# Designing a nanobody against a Rhizobium TfoX/Sxy protein

The target is a TfoX/Sxy family DNA transformation protein from Rhizobium.

Target sequence: MPEPISALRNLGPKSEALLAEIGVNSVDDLRALGAVEAYAMLCFRFGKAISRNMLHAIAGALADRDWRQLTLEHKAELERMVEARLRRFESGPAVQD

Starting nanobody, numbered sequentially: QVQLVESGGALVQPGGSLRLSCAASGRSISDFEVVWYRQAPGKEREWVAYISPSGNRKLYEDSVKGRFTISRDDARNTVYLQMNSLKPEDTAVYYCAALIKRGSSADVYWGQGTQVTVSS

Modelled complex:
């Protein structure tokens, strides 16, 4: 049976509903997509309504850690990856990673 | 794969209306989410409006709510942005982008843009 998103730490019913909007309905779906891609897809659909805290929460959930326990270096790396990914979504030709 | 071409941009007076088209070719647009973005000179590109593949989910940036309407006509392979009550602040190049999820990633395609100028 697929494990629901709400079973992960850092993520609750609101996060589960947002991820369901982009077709992510289970922990396995989220793990396959990864935090950076999931966050980028949320930003594509919802624009600036999606906060950067969502990125940290998803990354922490996949690592089974409280998002506050992510190191500053890890958070910085995630944000760089998201910037690169969002730049491709917003400015580039139809190219995927 | 899919190519997107925007059209319908023009010079229009404040208070006027324009309808932009995002015409897809090479592949059906019916499975894609579509977003209109705009970019004014010297400013960051901003998200304007979203439409789901079914057309049943539409979202708008606060500054355009009530004035802009996004729609799709999958039989014509085209997504539209109806812009009413235009203001000088709406002056920008308007782009459409289409996204489809492919397993563990997404494919995104961009048009080249169409210029909208709102000026007296």
């Amino acid at each position: 049976m697929p494990e629901p998103i709400s079973a992960l730490r850092n993520l609750g019913p609101k996060s589960e509903a947002l991820l369901a909007e982009i077709g992510v309905n289970s922990v396995d779906d989220l793990r396959a997509l990864g935090a950076v891609e999931a966050y980028a897809m949320l930003c594509f659909r919802f624009g600036k309504a999606i906060s950067r805290n969502m990125l940290h929460a998803i990354a922490g959930a996949l690592a089974d850690r409280d998002w506050r326990q992510l190191t500053l270096e890890h958070k910085a790396e995630l944000e760089r990856m998201v910037e690169a990914r969002l730049r491709r979504f917003e400015s580039g030709p139809a190219v995927q990673d | 794969q899919v190519q997107l071409v925007e059209s319908g941009g023009a010079l229009v007076q404040p208070g006027g209306s324009l309808r932009l088209s995002c015409a897809a070719s090479g592949r059906s647009i019916s499975d894609f989410e579509v977003v209109w973005y705009r970019q004014a000179p010297g400013k960051e590109r901003e998200w304007v409006a979203y439409i789901s593949p079914s057309g049943n989910r539409k979202l708008y940036e606060d500054s355009v709510k009530g004035r802009f309407t996004i729609s799709r006509d999958d039989a014509r392979n085209t997504v539209y942005l109806q812009m009413n009550s235009l203001k000088p602040e709406d002056t920008a190049v308007y782009y459409c982008a289409a996204l489809i999820k492919r397993g563990s990633s997404a494919d995104v395609y961009w048009g080249q843009g169409t210029q909208v100028t709102v000026s007296s």

Every structure and binding effect described here is a computed prediction, not a measurement.

## 1. Y50W

Binder Tyr50, in CDR2, hydrogen-bonds to target Arg45 and rests against it. What does tryptophan do here?

Result: Y50W is predicted to improve binding and becomes the running best. Trp50 gives up the hydrogen bond but touches both target Phe44 and Arg45, so broader aromatic coverage probably outweighs the loss.

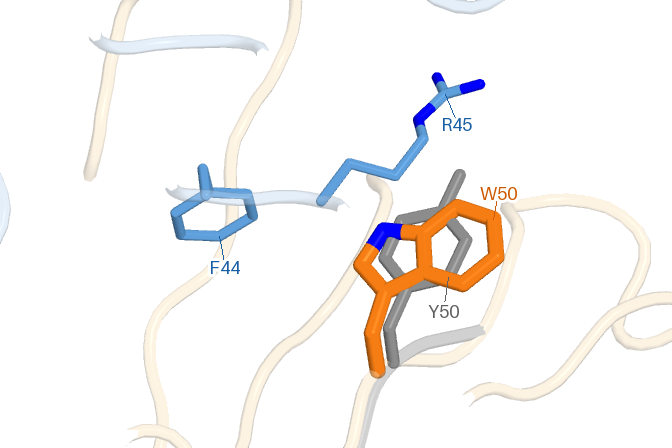
Y50W beside target Phe44 and Arg45, with the old side chain gray, the new one orange and target residues blue. Only one of the repeated predictions is pictured each time, with dashes for its possible hydrogen bonds; the description keeps to bonds found in a majority of the models.

## 2. V35R

Binder Val35, in CDR1, touches target Phe44. How does a long, charged arginine compare?

Result: It is predicted to destabilize the complex greatly. The nanobody sits differently, with Arg35 salt-bridging target Glu37 and touching Phe89. The original nonpolar site probably cannot accommodate it.

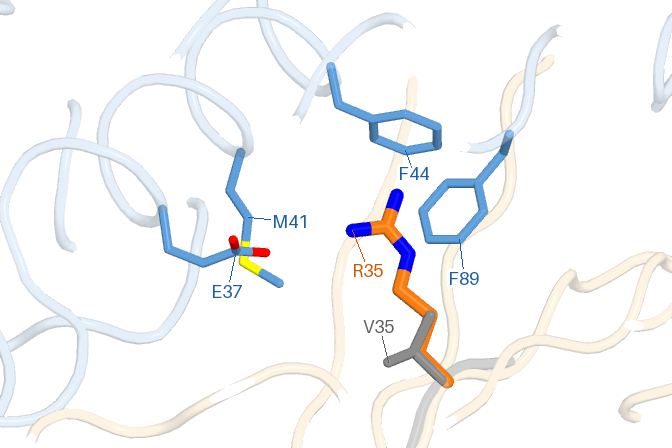
V35R near target Glu37, Phe44 and Phe89, with the old binder overlaid on the new pose.

## 3. S104W

Binder Ser104, in CDR3, contacts target Ala32. Does a large ring make a difference?

Result: Predicted binding is essentially unchanged, and serine stays. Trp104 reaches target Asp29, Ala32 and Leu33, but binder Lys101 loses Leu33, perhaps cancelling the gain.

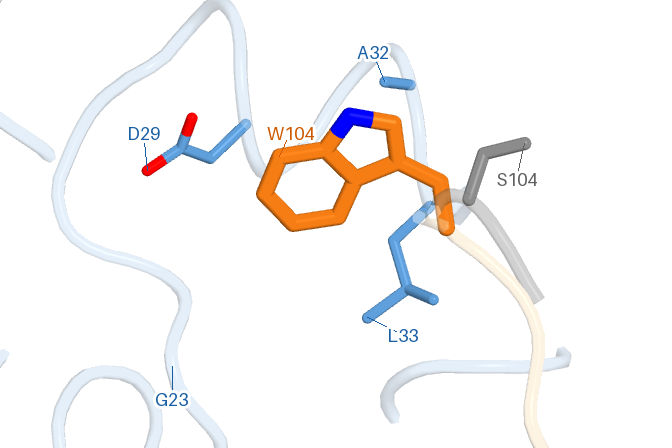
S104W beside target Asp29, Ala32 and Leu33.

## 4. A97M and L99R

In CDR3, Ala97 touches target Phe44, while Leu99 meets target Met41 and Phe44. What if they become methionine and arginine?

Result: The pair is predicted to impair binding severely, and no reliable bound arrangement emerges. Crowding or buried charge could be responsible.

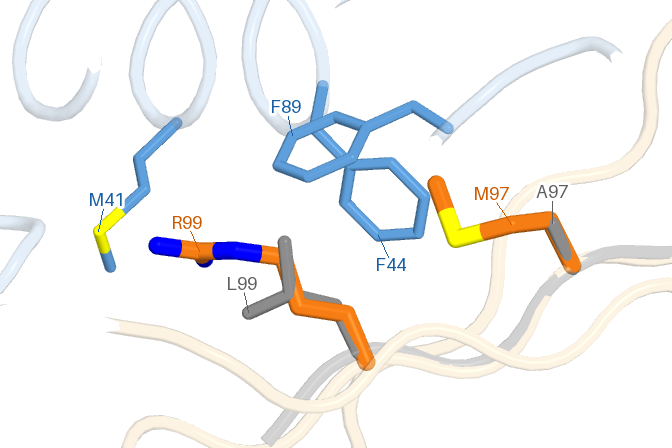
A97M and L99R near target Met41 and Phe44, overlaid on the earlier pose.

## 5. V35R and K101L

Binder Val35 touches target Phe44, and CDR3's Lys101 lies along target Leu33 and Met41. How do arginine and leucine fare together?

Result: Strong destabilization is predicted, with the nanobody's placement uncertain. V35R is harmful alone, so this says little about leucine.

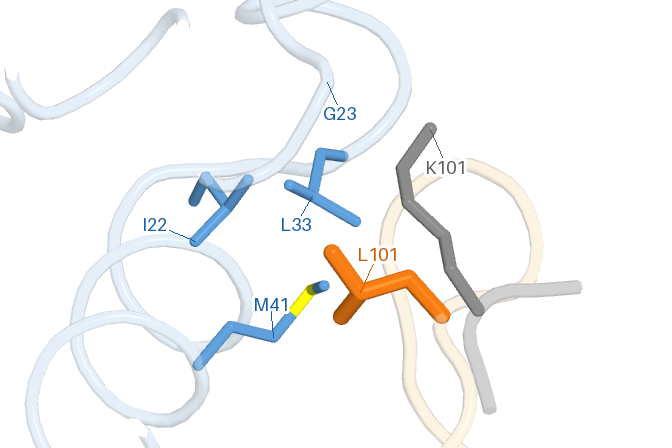
K101L near target Leu33 and Met41, overlaid on the earlier pose.

## 6. A97L

Binder Ala97 sits against target Phe44. What does a larger hydrophobic side chain bring?

Result: Leucine is predicted to impair binding sharply, leaving no dependable model of the complex. Space beside that ring is probably tight.

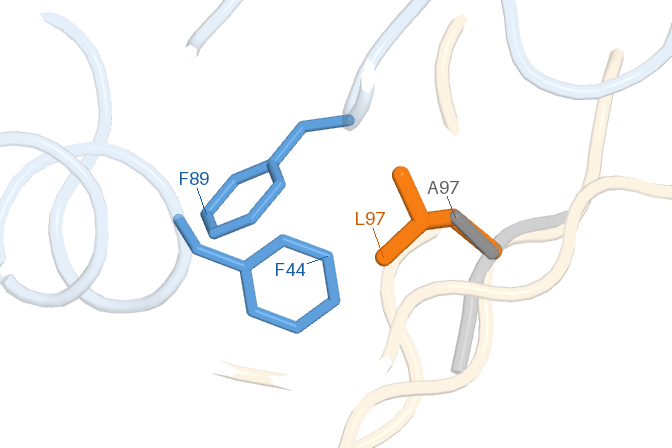
A97L near target Phe44 and Phe89, overlaid on the earlier pose.

## 7. K101T

Binder Lys101 contacts target Leu33 and Met41, both nonpolar. Does uncharged threonine suit them?

Result: The complex is predicted to be much less stable, its geometry unresolved. Lysine's long hydrocarbon stem may supply reach that threonine lacks.

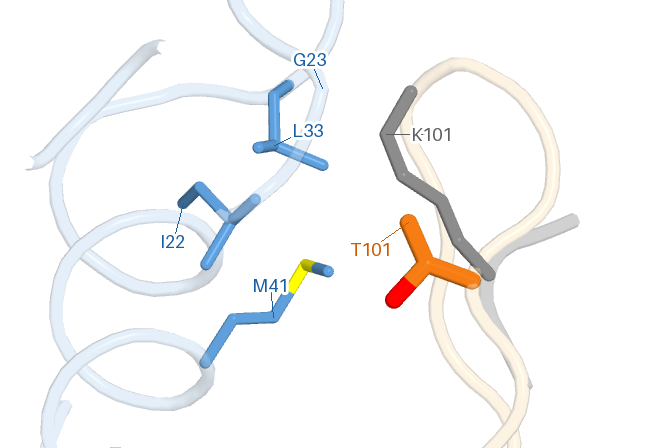
K101T near target Leu33 and Met41, overlaid on the earlier pose.

## 8. R57Y

Binder Arg57, in CDR2, salt-bridges target Glu21 but lies near the positive target Arg45. How does neutral tyrosine shift that balance?

Result: The mutation is predicted to impair binding. Tyr57 finds no consistent partner, and binder Lys101 loses target Leu33. The salt bridge apparently outweighs the repulsion.

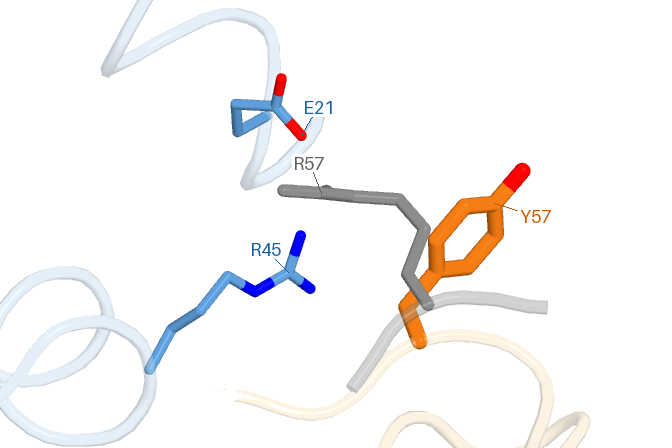
R57Y with target Glu21 and Arg45.

## 9. W50T

Binder Trp50 covers target Phe44 and Arg45. What happens with a compact threonine?

Result: This candidate is predicted to destabilize the complex greatly and cannot be placed reliably. As in candidate 1, aromatic surface seems to matter.

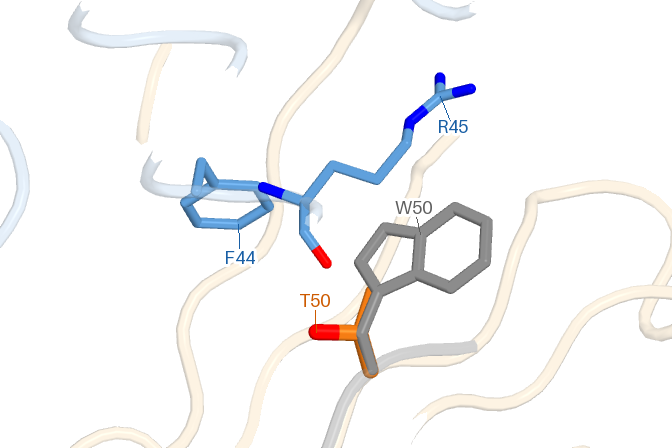
W50T near target Phe44 and Arg45, overlaid on the earlier pose.

## 10. E33L and S104T

Binder Glu33, in CDR1, touches target Phe44 and salt-bridges target Arg45; binder Ser104 meets target Ala32. What follows from leucine and threonine, respectively?

Result: Binding is predicted to be severely impaired, with no clear docking. The missing negative charge is a likely cause, though neither mutation is isolated.

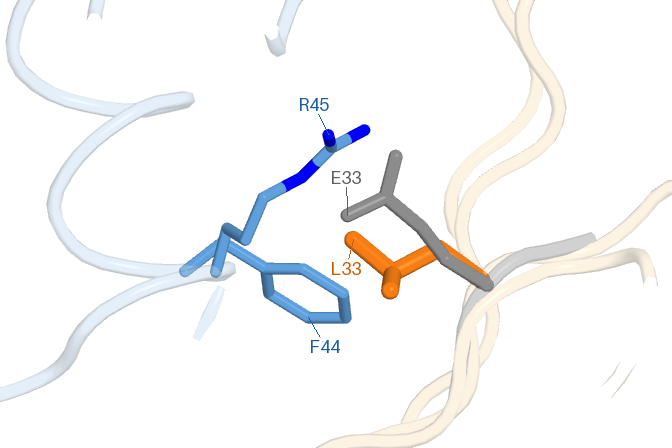
E33L near target Phe44 and Arg45, overlaid on the earlier pose.

## 11. L99I

Binder Leu99 nestles against target Met41 and Phe44. Does switching to its isomer matter?

Result: Isoleucine is predicted to destabilize the complex strongly, and no trustworthy arrangement appears. Branching nearer the backbone may spoil a close fit.

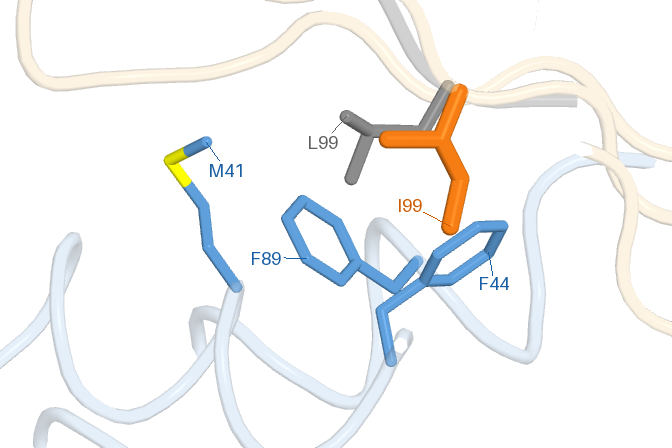
L99I near target Met41 and Phe44, overlaid on the earlier pose.

## 12. W50S and A106H

Binder Trp50 contacts target Phe44 and Arg45. CDR3's Ala106 touches target Met41, and its backbone hydrogen-bonds to target Glu37 and Arg85. How do serine and histidine compare?

Result: Together they are predicted to impair binding greatly, leaving the orientation uncertain. Losing tryptophan probably contributes, given candidate 9.

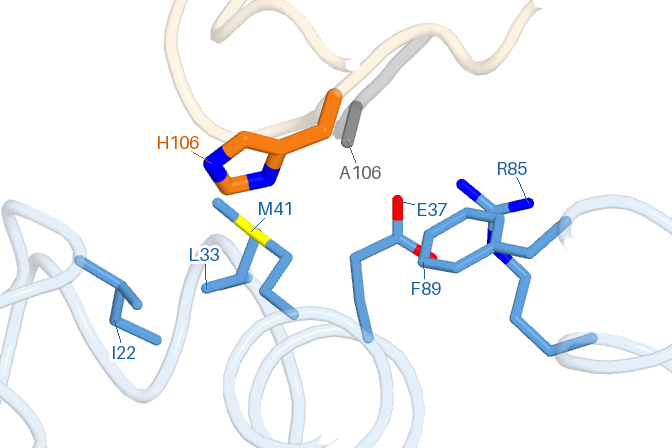
A106H near target Glu37, Met41 and Arg85, overlaid on the earlier pose.

## 13. E33R and L59N

Binder Glu33 pairs with target Arg45 and touches Phe44, while CDR2's Leu59 leans on target Arg45 and Phe46. What do arginine and asparagine do?

Result: A large destabilization is predicted, without a dependable structure. Charge repulsion, lost hydrophobic contact or both could explain it.

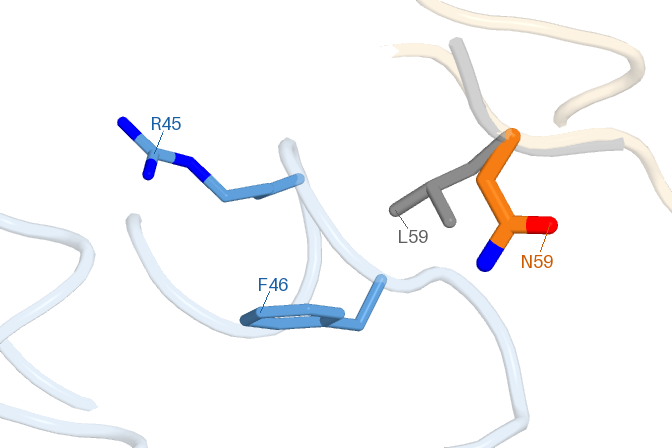
L59N near target Arg45 and Phe46, overlaid on the earlier pose.

## 14. E33M

Binder Glu33 meets both the nonpolar target Phe44 and the charged target Arg45. How does methionine serve between them?

Result: It is predicted to impair binding severely, and no clear binding mode emerges. This single mutation points more directly to the salt bridge's importance.

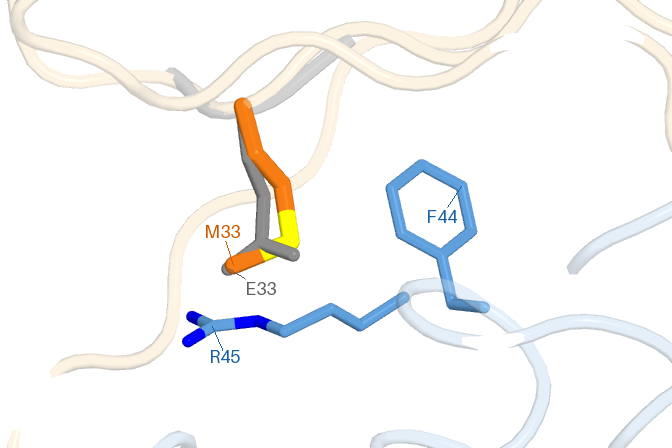
E33M near target Phe44 and Arg45, overlaid on the earlier pose.

## 15. W50Y and K101Y

Binder Trp50 touches target Phe44 and Arg45; binder Lys101 touches target Leu33 and Met41. What if both become tyrosine?

Result: The pair is predicted to destabilize the complex greatly. The nanobody shifts, with Tyr50 grazing target Arg85 and Tyr101 lacking a steady partner. Binder Glu33, Leu59 and Leu99 lose packing against target Phe44, Arg45 and Met41, respectively. Undoing Y50W probably explains only part of the loss.

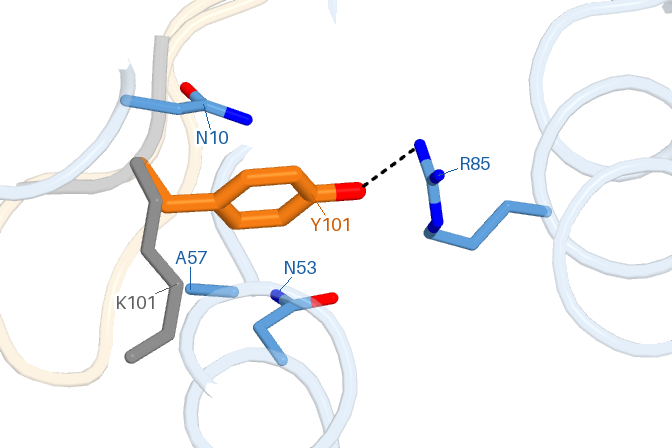
K101Y with target Asn10, Asn53, Ala57 and Arg85, the old binder overlaid on the new pose.

## 16. A106H

Binder Ala106 touches target Met41 and bonds through its backbone to target Glu37 and Arg85. What does histidine do alone?

Result: It is predicted to impair binding. His106 keeps those contacts and adds packing and a hydrogen bond with Glu37. However, binder Ala97 loses target Phe44, and binder Lys101 loses target Leu33 and Met41, suggesting that the ring disturbs the loop.

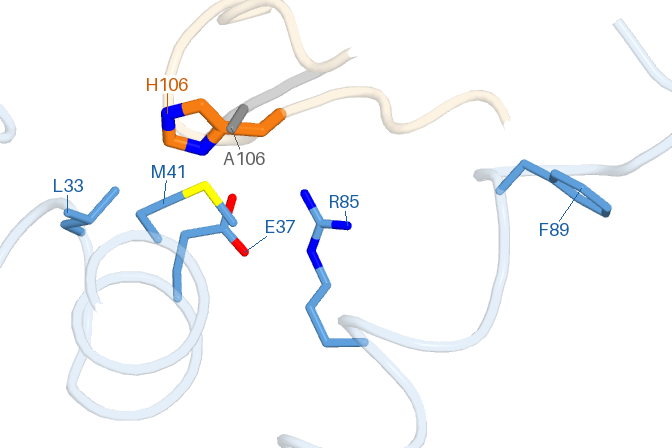
A106H beside target Glu37, Met41 and Arg85.

## 17. L99M and K101V

Binder Leu99 and Lys101 share target Met41 and also touch target Phe44 and Leu33, respectively. How do methionine and valine fit?

Result: The complex is predicted to be destabilized. Met99 retains only Phe44 and Val101 only Met41, so thinner packing is the likely reason.

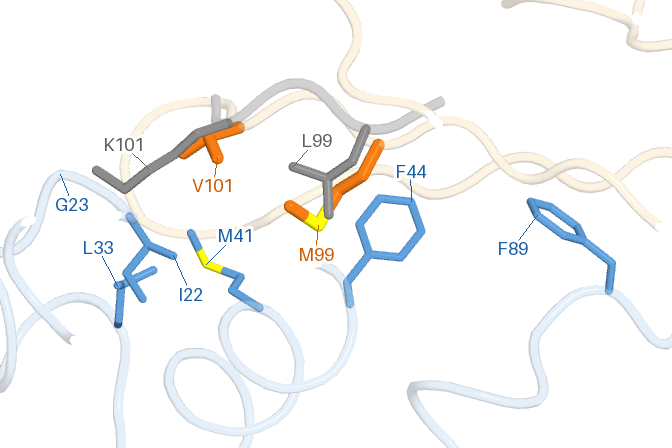
L99M and K101V with target Leu33, Met41 and Phe44.

## 18. S104Y and A106V

Binder Ser104 touches target Ala32, while binder Ala106 contacts target Glu37, Met41 and Arg85. What comes of tyrosine and valine?

Result: The pair is predicted to stabilize the complex and becomes the running best. Tyr104 lies against target Asp29, Ala32 and Leu33, hydrogen-bonding to Asp29. Val106 touches target Glu37 and Met41, keeping the backbone bond to Arg85 but not to Glu37.

The pose shifts: the binder's framework Arg45 gains a hydrogen bond to the backbone of target Leu86, while binder Val108 and Trp110 lose target Phe89 and Glu90, respectively. Fuller CDR3 packing may explain the gain, but neither mutation can be credited alone.

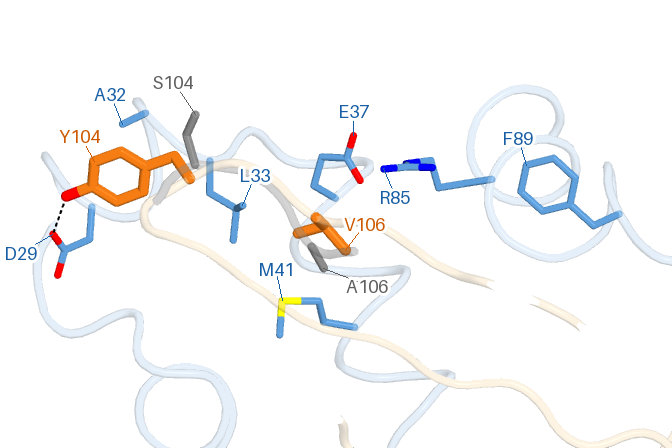
S104Y and A106V beside target Asp29, Leu33, Glu37 and Met41.

## What this target wants

The best design overall carries Y50W, S104Y and A106V: QVQLVESGGALVQPGGSLRLSCAASGRSISDFEVVWYRQAPGKEREWVAWISPSGNRKLYEDSVKGRFTISRDDARNTVYLQMNSLKPEDTAVYYCAALIKRGYSVDVYWGQGTQVTVSS

It is predicted to bind far better than the start, with moderate confidence in the modelled interface.

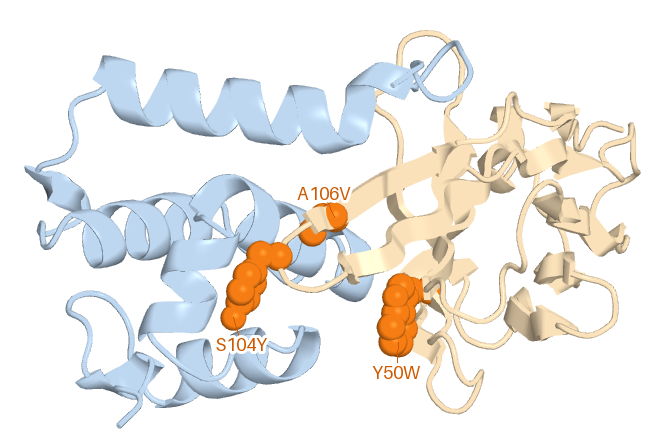
The final complex, target pale blue and binder pale orange, with mutated side chains as orange spheres.

The predictions favor a close fit around target Phe44 and Arg45. On the binder, that means a broad aromatic at 50, a negative charge at 33, compact nonpolar Val35 and Ala97, and leucine's particular shape at 99. Binder Trp47 and Leu59 extend this patch, though neither is varied alone, and Arg57 supplies a positive partner for target Glu21.

Along target Asp29, Leu33, Glu37 and Met41, the favored binder keeps the long Lys101 and combines Tyr104 with Val106.

The predictions argue against shrinking binder position 50, enlarging 97, removing the charge at 33 or 57, or placing arginine at 35, isoleucine at 99, threonine at 101 or histidine at 106. They also suggest weighing each new contact against those its neighbors lose.